# Designing a minibinder against a bacterial oxidoreductase

Target oxidoreductase: MIVNNAGLMTFKPILELEAEDRRRVLGVDLLGAFFFVREGFEHMRPGGAIVNVSSVHAVETSPLVAPYAAAKAALVSLTRPAALEGKARGLRVNAVLPGAIETPMLRENPNVKSGVEVIDPNFVGQPADLAAAIAFLASDDARVVQGAALVVDGGRLDRP

Starting minibinder: SIREARRIALATARILLPELRRQLRRRGLDPDDVVVLPLVYDPEEDVYHSIRADTGEVRTYRP

Predicted structure:
Amino acid sequence: MIVNNAGLMTFKPILELEAEDRRRVLGVDLLGAFFFVREGFEHMRPGGAIVNVSSVHAVETSPLVAPYAAAKAALVSLTRPAALEGKARGLRVNAVLPGAIETPMLRENPNVKSGVEVIDPNFVGQPADLAAAIAFLASDDARVVQGAALVVDGGRLDRP
Amino acid sequence: SIREARRIALATARILLPELRRQLRRRGLDPDDVVVLPLVYDPEEDVYHSIRADTGEVRTYRP
């Protein structure tokens, strides 16, 4: 199985982004996934699974992270045609959309530190929670799950 | 920088990979038949660098 788990972010207003900033984030977070979907189609045996790790930022996002939010939304969209094409190869392709996960990356996030992005502790997951969702998508229990976008956010996106 | 991007990618993968291997083992899947891809794109050289989370081994791929 392949897990595309790139998550490079920049924290700049759109007016301050340079072309290199956009290229770097899109290259890592989106084009990297294209590359490994292709590698999976060329080299994986039937019954294999590909999981693209997107983000709730594909749906609800914050200021200063426009290239990241764009890449993660595009990754959800990429997953759909990849699933359609992968079916003929016996491959399943799905996306997960994590919310806040308790990691050093979350704690060191400048938007979180400044209060621009407010993290409610009641909606924070653990790395094990994300891993369980990915392992489900890779398993035979998910044999009919294809092109899905599975939100793993503790209900963050549905808060009133 | 490329070095900073590699560091961030590795840190995230080092947290996820042990938990994922544990979950795969529980489901009877091969915990070693998984590639968790911290990938870094270098726009100046137009190449990708993949970093294995368990070894730190770097491979370079051209698009």

All structures here are computer models, and their effects on binding are predicted, not measured.

## E to Y at position 19, V to L at 34, E to W at 44

What happens when three binder side chains grow?

Prediction: Binding is about the same, so the starting design remains the template, the best design so far. Y19 and L34 keep their predecessors' partners, target P127 and A128, and target M1, respectively. W44 replaces a like-charge encounter with target E20 by packing, without net benefit.

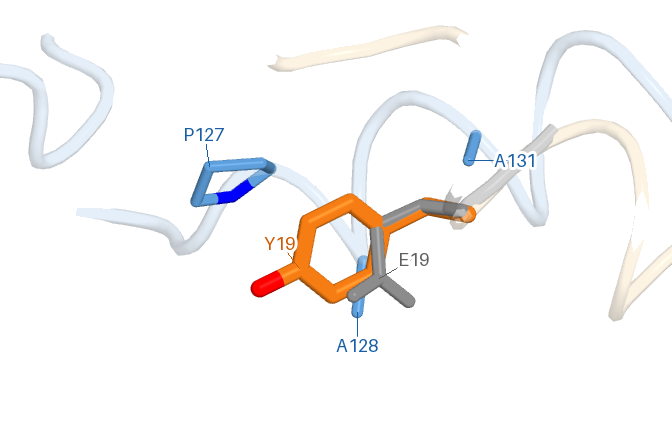
E to Y at position 19 near target P127 and A128, with the old side chain gray, the new one orange and target residues blue. Each close-up shows one of several predicted models, with close polar atoms joined by dashes; the text follows the consensus of the predictions, so the two can differ.

## T to D at position 12

Does an acid suit the first helix?

Prediction: Affinity rises, and this candidate becomes the template. T12 grazes target N5 and M105, and D12 also brushes T103 and P104. Such light contacts explain little, though binder E44 also stops crowding target E20.

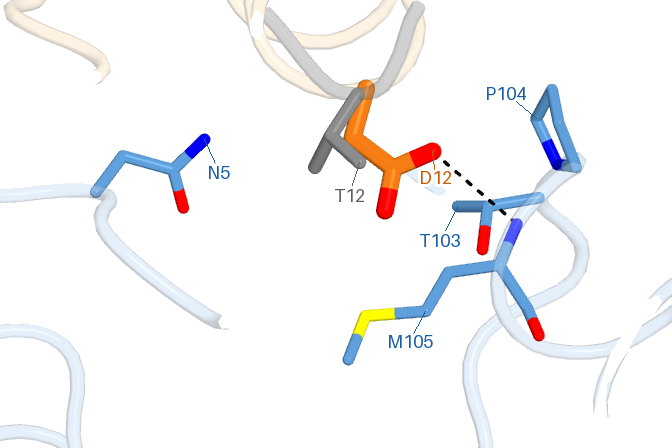
T to D at position 12 near target N5, T103 and M105.

## V to P at position 34, V to I at 40, Y to R at 61

How do these strand changes fare?

Prediction: Affinity holds steady, and the template stays. R61 trades packing on target F35 and F36 for a salt bridge with target E39, while I40 settles against target V28. P34 loosens from target M1, and two backbone hydrogen bonds disappear, possibly offsetting any gains.

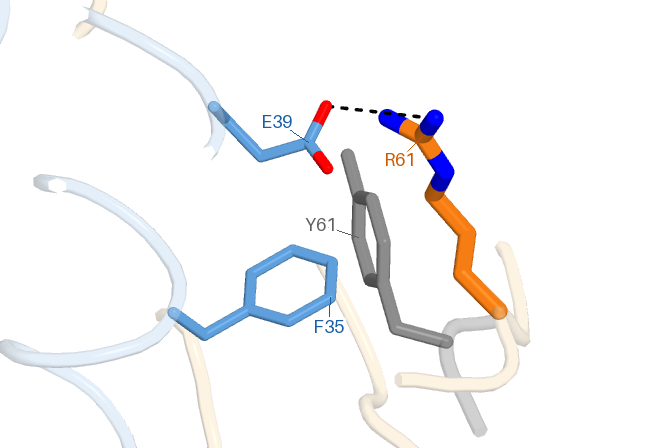
Y to R at position 61 near target F35 and E39, with the old binder overlaid on the new pose.

## L to S at position 16, L to E at 39, Y to W at 48

What follows from two polar substitutions and a larger ring?

Prediction: Binding is weaker, and no reliable pose emerges. In the template, L16 rests on target L130, A131 and I134, and L39 on target V28, F35 and F36. Polar side chains probably suit these greasy patches poorly, but W48 may also contribute.

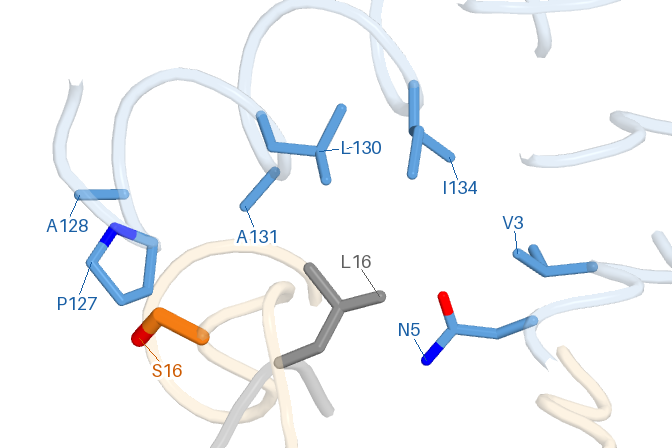
L to S at position 16 near target L130, A131 and I134.

## E to M at position 19, R to M at 27

Can methionine replace two helix charges?

Prediction: Affinity is essentially unchanged, so the template stays. M19 keeps the same partners. M27 retains target A135 but loses F136, the hydrogen bond to S139 and the salt bridge with D141, suggesting those polar links are dispensable.

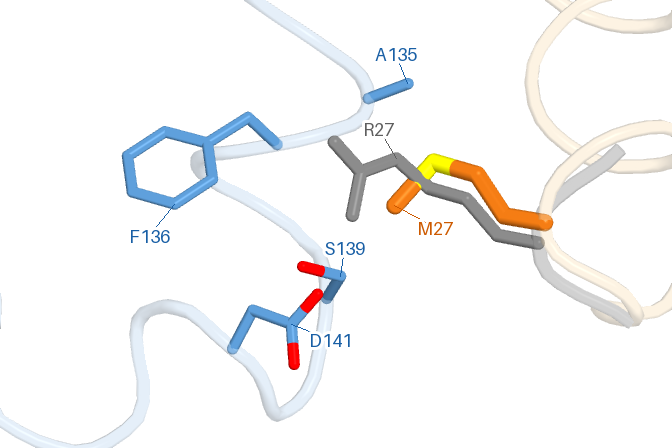
R to M at position 27 near target A135, S139 and D141.

## Q to E at position 23, R to F at 27, P to G at 38

What do an acid, a ring and a glycine do together?

Prediction: Binding is stronger, and all three carry forward. F27 gives up arginine's polar links and lies against target A135, F136 and S139, a largely nonpolar patch that plausibly suits a ring. E23 still meets target A131 and A132, while G38 makes no lasting contact.

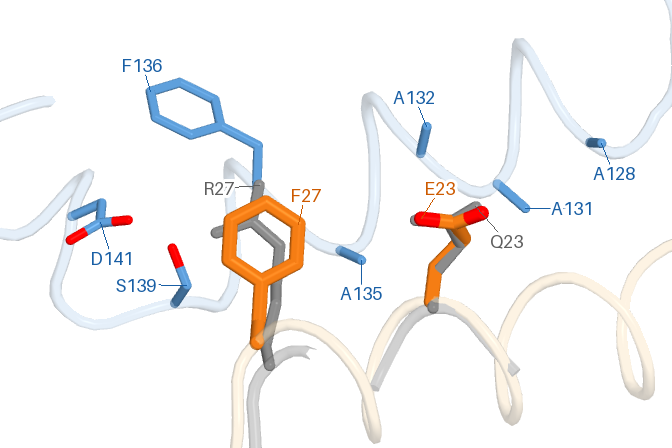
R to F at position 27 and Q to E at 23 near target A131, A135 and F136.

## A to Y at position 11, F to R at 27, D to L at 33

What if arginine returns alongside two other changes?

Prediction: Affinity falls. R27 restores its links to target S139 and D141, Y11 gains packing on target P104, and L33 keeps the backbone bond to target M1. Binder L29, however, leaves target A138. This fits a preference for F27 without isolating it.

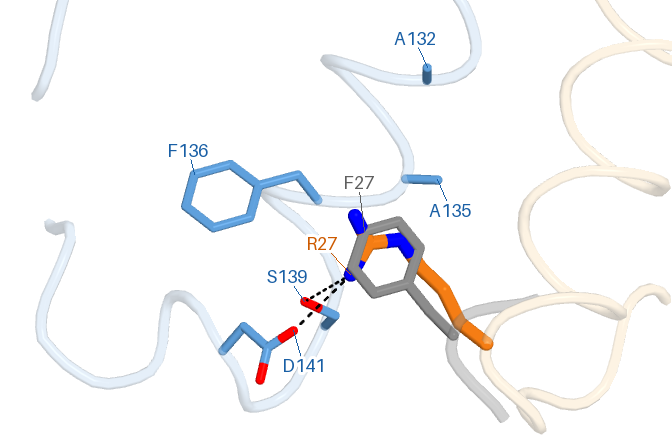
F to R at position 27 near target F136, S139 and D141.

## L to M at position 39, V to T at 40

How do these neighboring strand changes perform?

Prediction: This candidate has stronger binding and becomes the template. M39 exchanges target A6 for F35 while keeping V28, G32 and F36. T40, like valine, only skims target V28. Binder L37 gains backbone hydrogen bonds to target V3 and N5, so flexible methionine may help the strands pair.

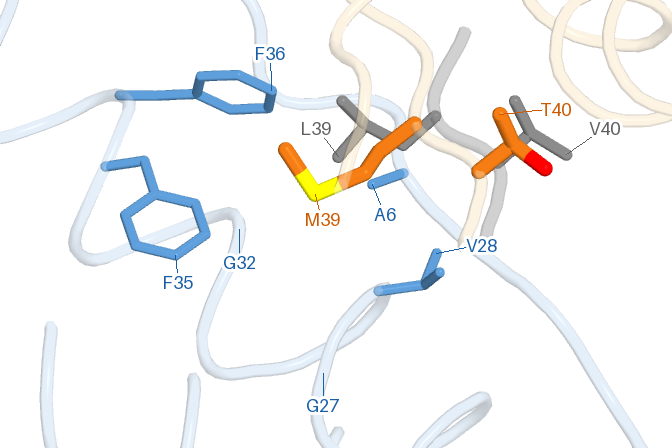
L to M at position 39 and V to T at 40 near target V28, F35 and F36.

## D to Q at position 12, L to E at 29, V to A at 36

What comes of changing helix, loop and strand at once?

Prediction: Affinity falls sharply. Q12 still touches target M105, but E29 loses target A138 and brings negative charge near target D140. The smaller A36 hardly reaches target V3, and binder L37 loses both backbone bonds. Repulsion and looser strand pairing are both plausible causes.

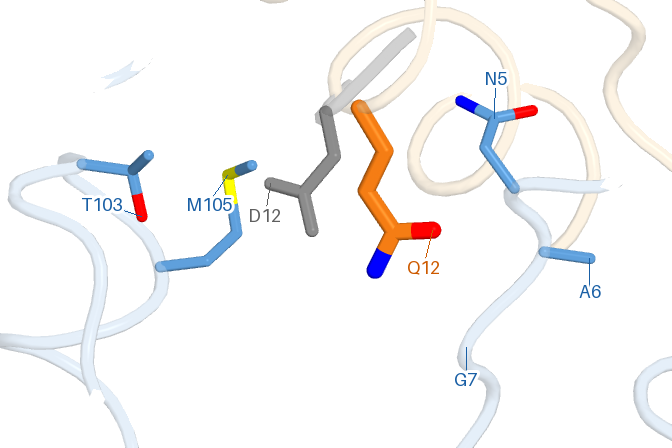
D to Q at position 12 near target N5, T103 and M105.

## R to E at position 3, E to A at 19, Y to L at 48

What about a charge reversal and two smaller side chains?

Prediction: Affinity rises, and all three enter the template. L48 loses tyrosine's hydrogen bond to the backbone of target R23 but adds V28 to its contacts with G27 and F35, perhaps a better nonpolar fit. A19 keeps target A128 and releases P127. Position 3 has no stable contact either way.

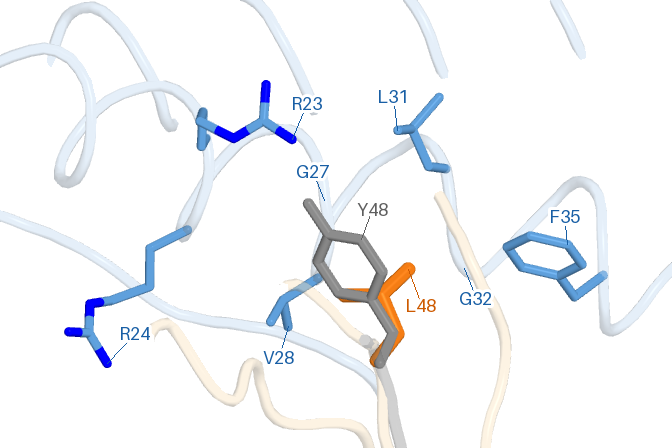
Y to L at position 48 near target R23, V28 and F35.

## M to W at position 39

How does tryptophan fare in the first strand?

Prediction: Binding is much weaker. W39 keeps methionine's partners, adding target F35 and a hydrogen bond to target N4. Yet binder I15, A19 and V36 each lose a contact, suggesting that the bulky ring shifts this template's fit.

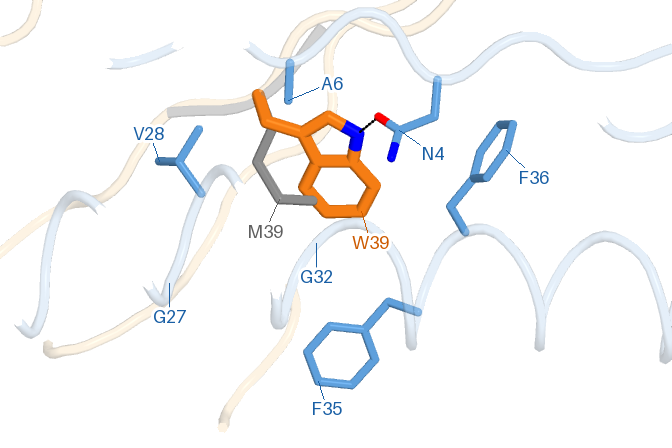
M to W at position 39 near target N4, F35 and F36.

## A to E at position 19, L to V at 20, M to V at 39

What do two valines and a restored glutamate bring?

Prediction: Affinity falls. E19 regains target P127, but V20 loses target A135, and V39 swaps target G32 for A6. Valine may be too short at either site, and it is less helix-friendly than leucine.

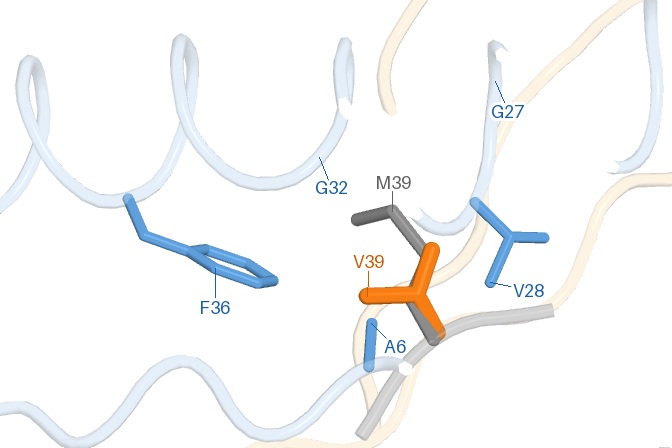
M to V at position 39 near target A6, G32 and F36.

## E to R at position 4, L to N at 37, M to W at 39

How does tryptophan behave with these companions?

Prediction: Binding is stronger, giving a new template. W39 again covers target V28, G32, F35 and F36. N37 keeps target F36 but drops leucine's backbone bonds, while binder V35 and Y61 gain packing on F36. Since W39 alone weakens predicted binding, its companions matter. R4 has no steady target contact, so a looser strand at N37 may be what accommodates the ring.

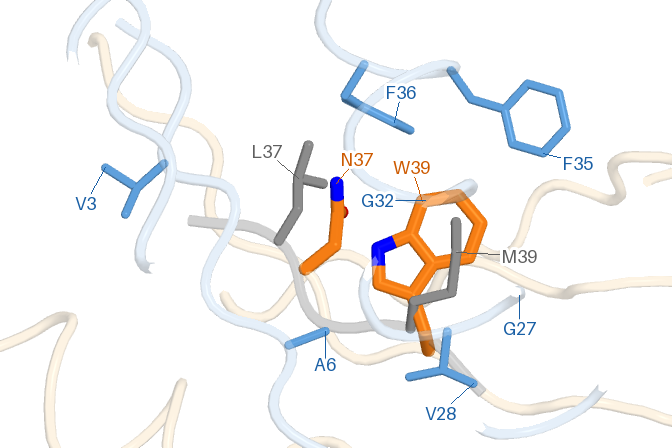
M to W at position 39 and L to N at 37 near target V3, F35 and F36.

## A to P at position 19

What does proline do in the first helix?

Prediction: Affinity drops steeply. P19 presses on target P127, A128 and A131, which alanine only grazes, but binder R59 and Y61 lose their links to target E39. Proline lacks a backbone hydrogen-bond donor and probably distorts the helix.

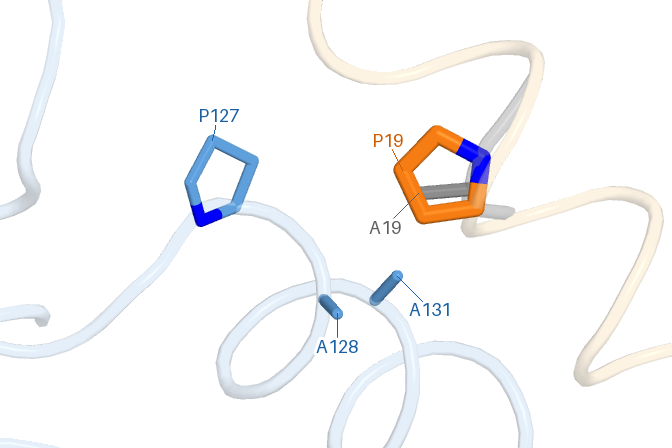
A to P at position 19 near target P127, A128 and A131.

## A to W at position 19, L to R at 20, F to I at 27

How do three changes along one helix combine?

Prediction: Binding is far weaker, with no trustworthy pose. R20 is a likely culprit, putting charge where leucine meets nonpolar target A131, I134 and A135. Tryptophan's bulk or the loss of the F27 ring could also matter.

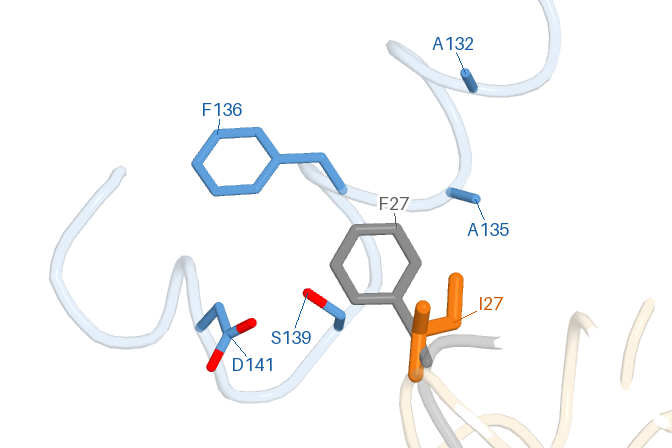
F to I at position 27 near target A135, F136 and S139.

## I to V at position 15, Y to R at 41, Y to F at 61

What results from replacing two tyrosines and shortening an isoleucine?

Prediction: Affinity falls a long way. Y41 lies against target R23 and R24, whereas R41 makes only glancing contacts, perhaps repelled by their positive charge. F61 keeps its aromatic partners but loses the hydrogen bond to target E39. V15 retains target P104 and P127.

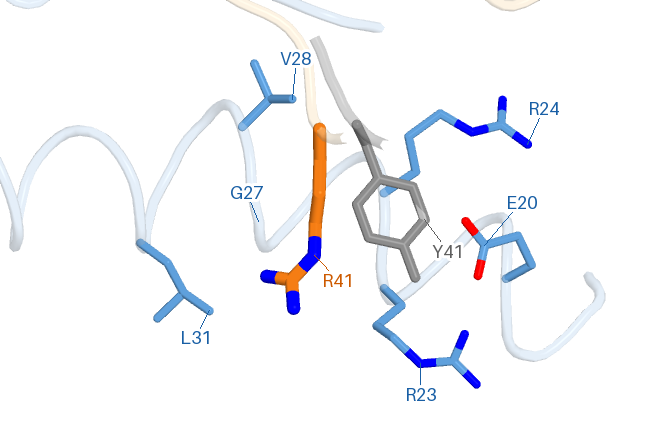
Y to R at position 41 near target R23 and R24.

## What the predictions favor

The best design is the candidate that introduces R4, N37 and W39, with far stronger predicted binding than the start.

Its sequence: SIERARRIALADARILLPALRRELRRFGLDPDDVVVNGWTYDPEEDVLHSIRADTGEVRTYRP

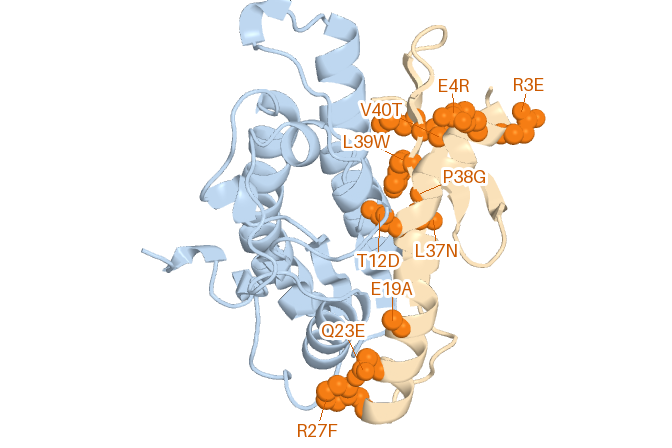
The whole final complex, with the target pale blue, the binder pale orange and side chains differing from the start as orange spheres.

On the binder's helix and following loop, the predictions favor nonpolar L16, L20, F27 and L29 against the target's surface from L130 to S139. D12 near target M105 is the one improvement traced to a single change.

On the sheet, binder D33 and V35 pair through their backbones with target M1 and V3, and V36 packs against V3. Position 39 favors a sizeable hydrophobic side chain over target V28, G32 and F36: methionine, or tryptophan when accompanied by R4 and N37. L48 and Y61 extend that packing around target F35, while Y41 covers target R23 and R24.

Position 19 tolerates several side chains, but not proline. Evidence from grouped changes also argues against polar residues at 16, 20 or 39, an acid at 29 and arginine at 41.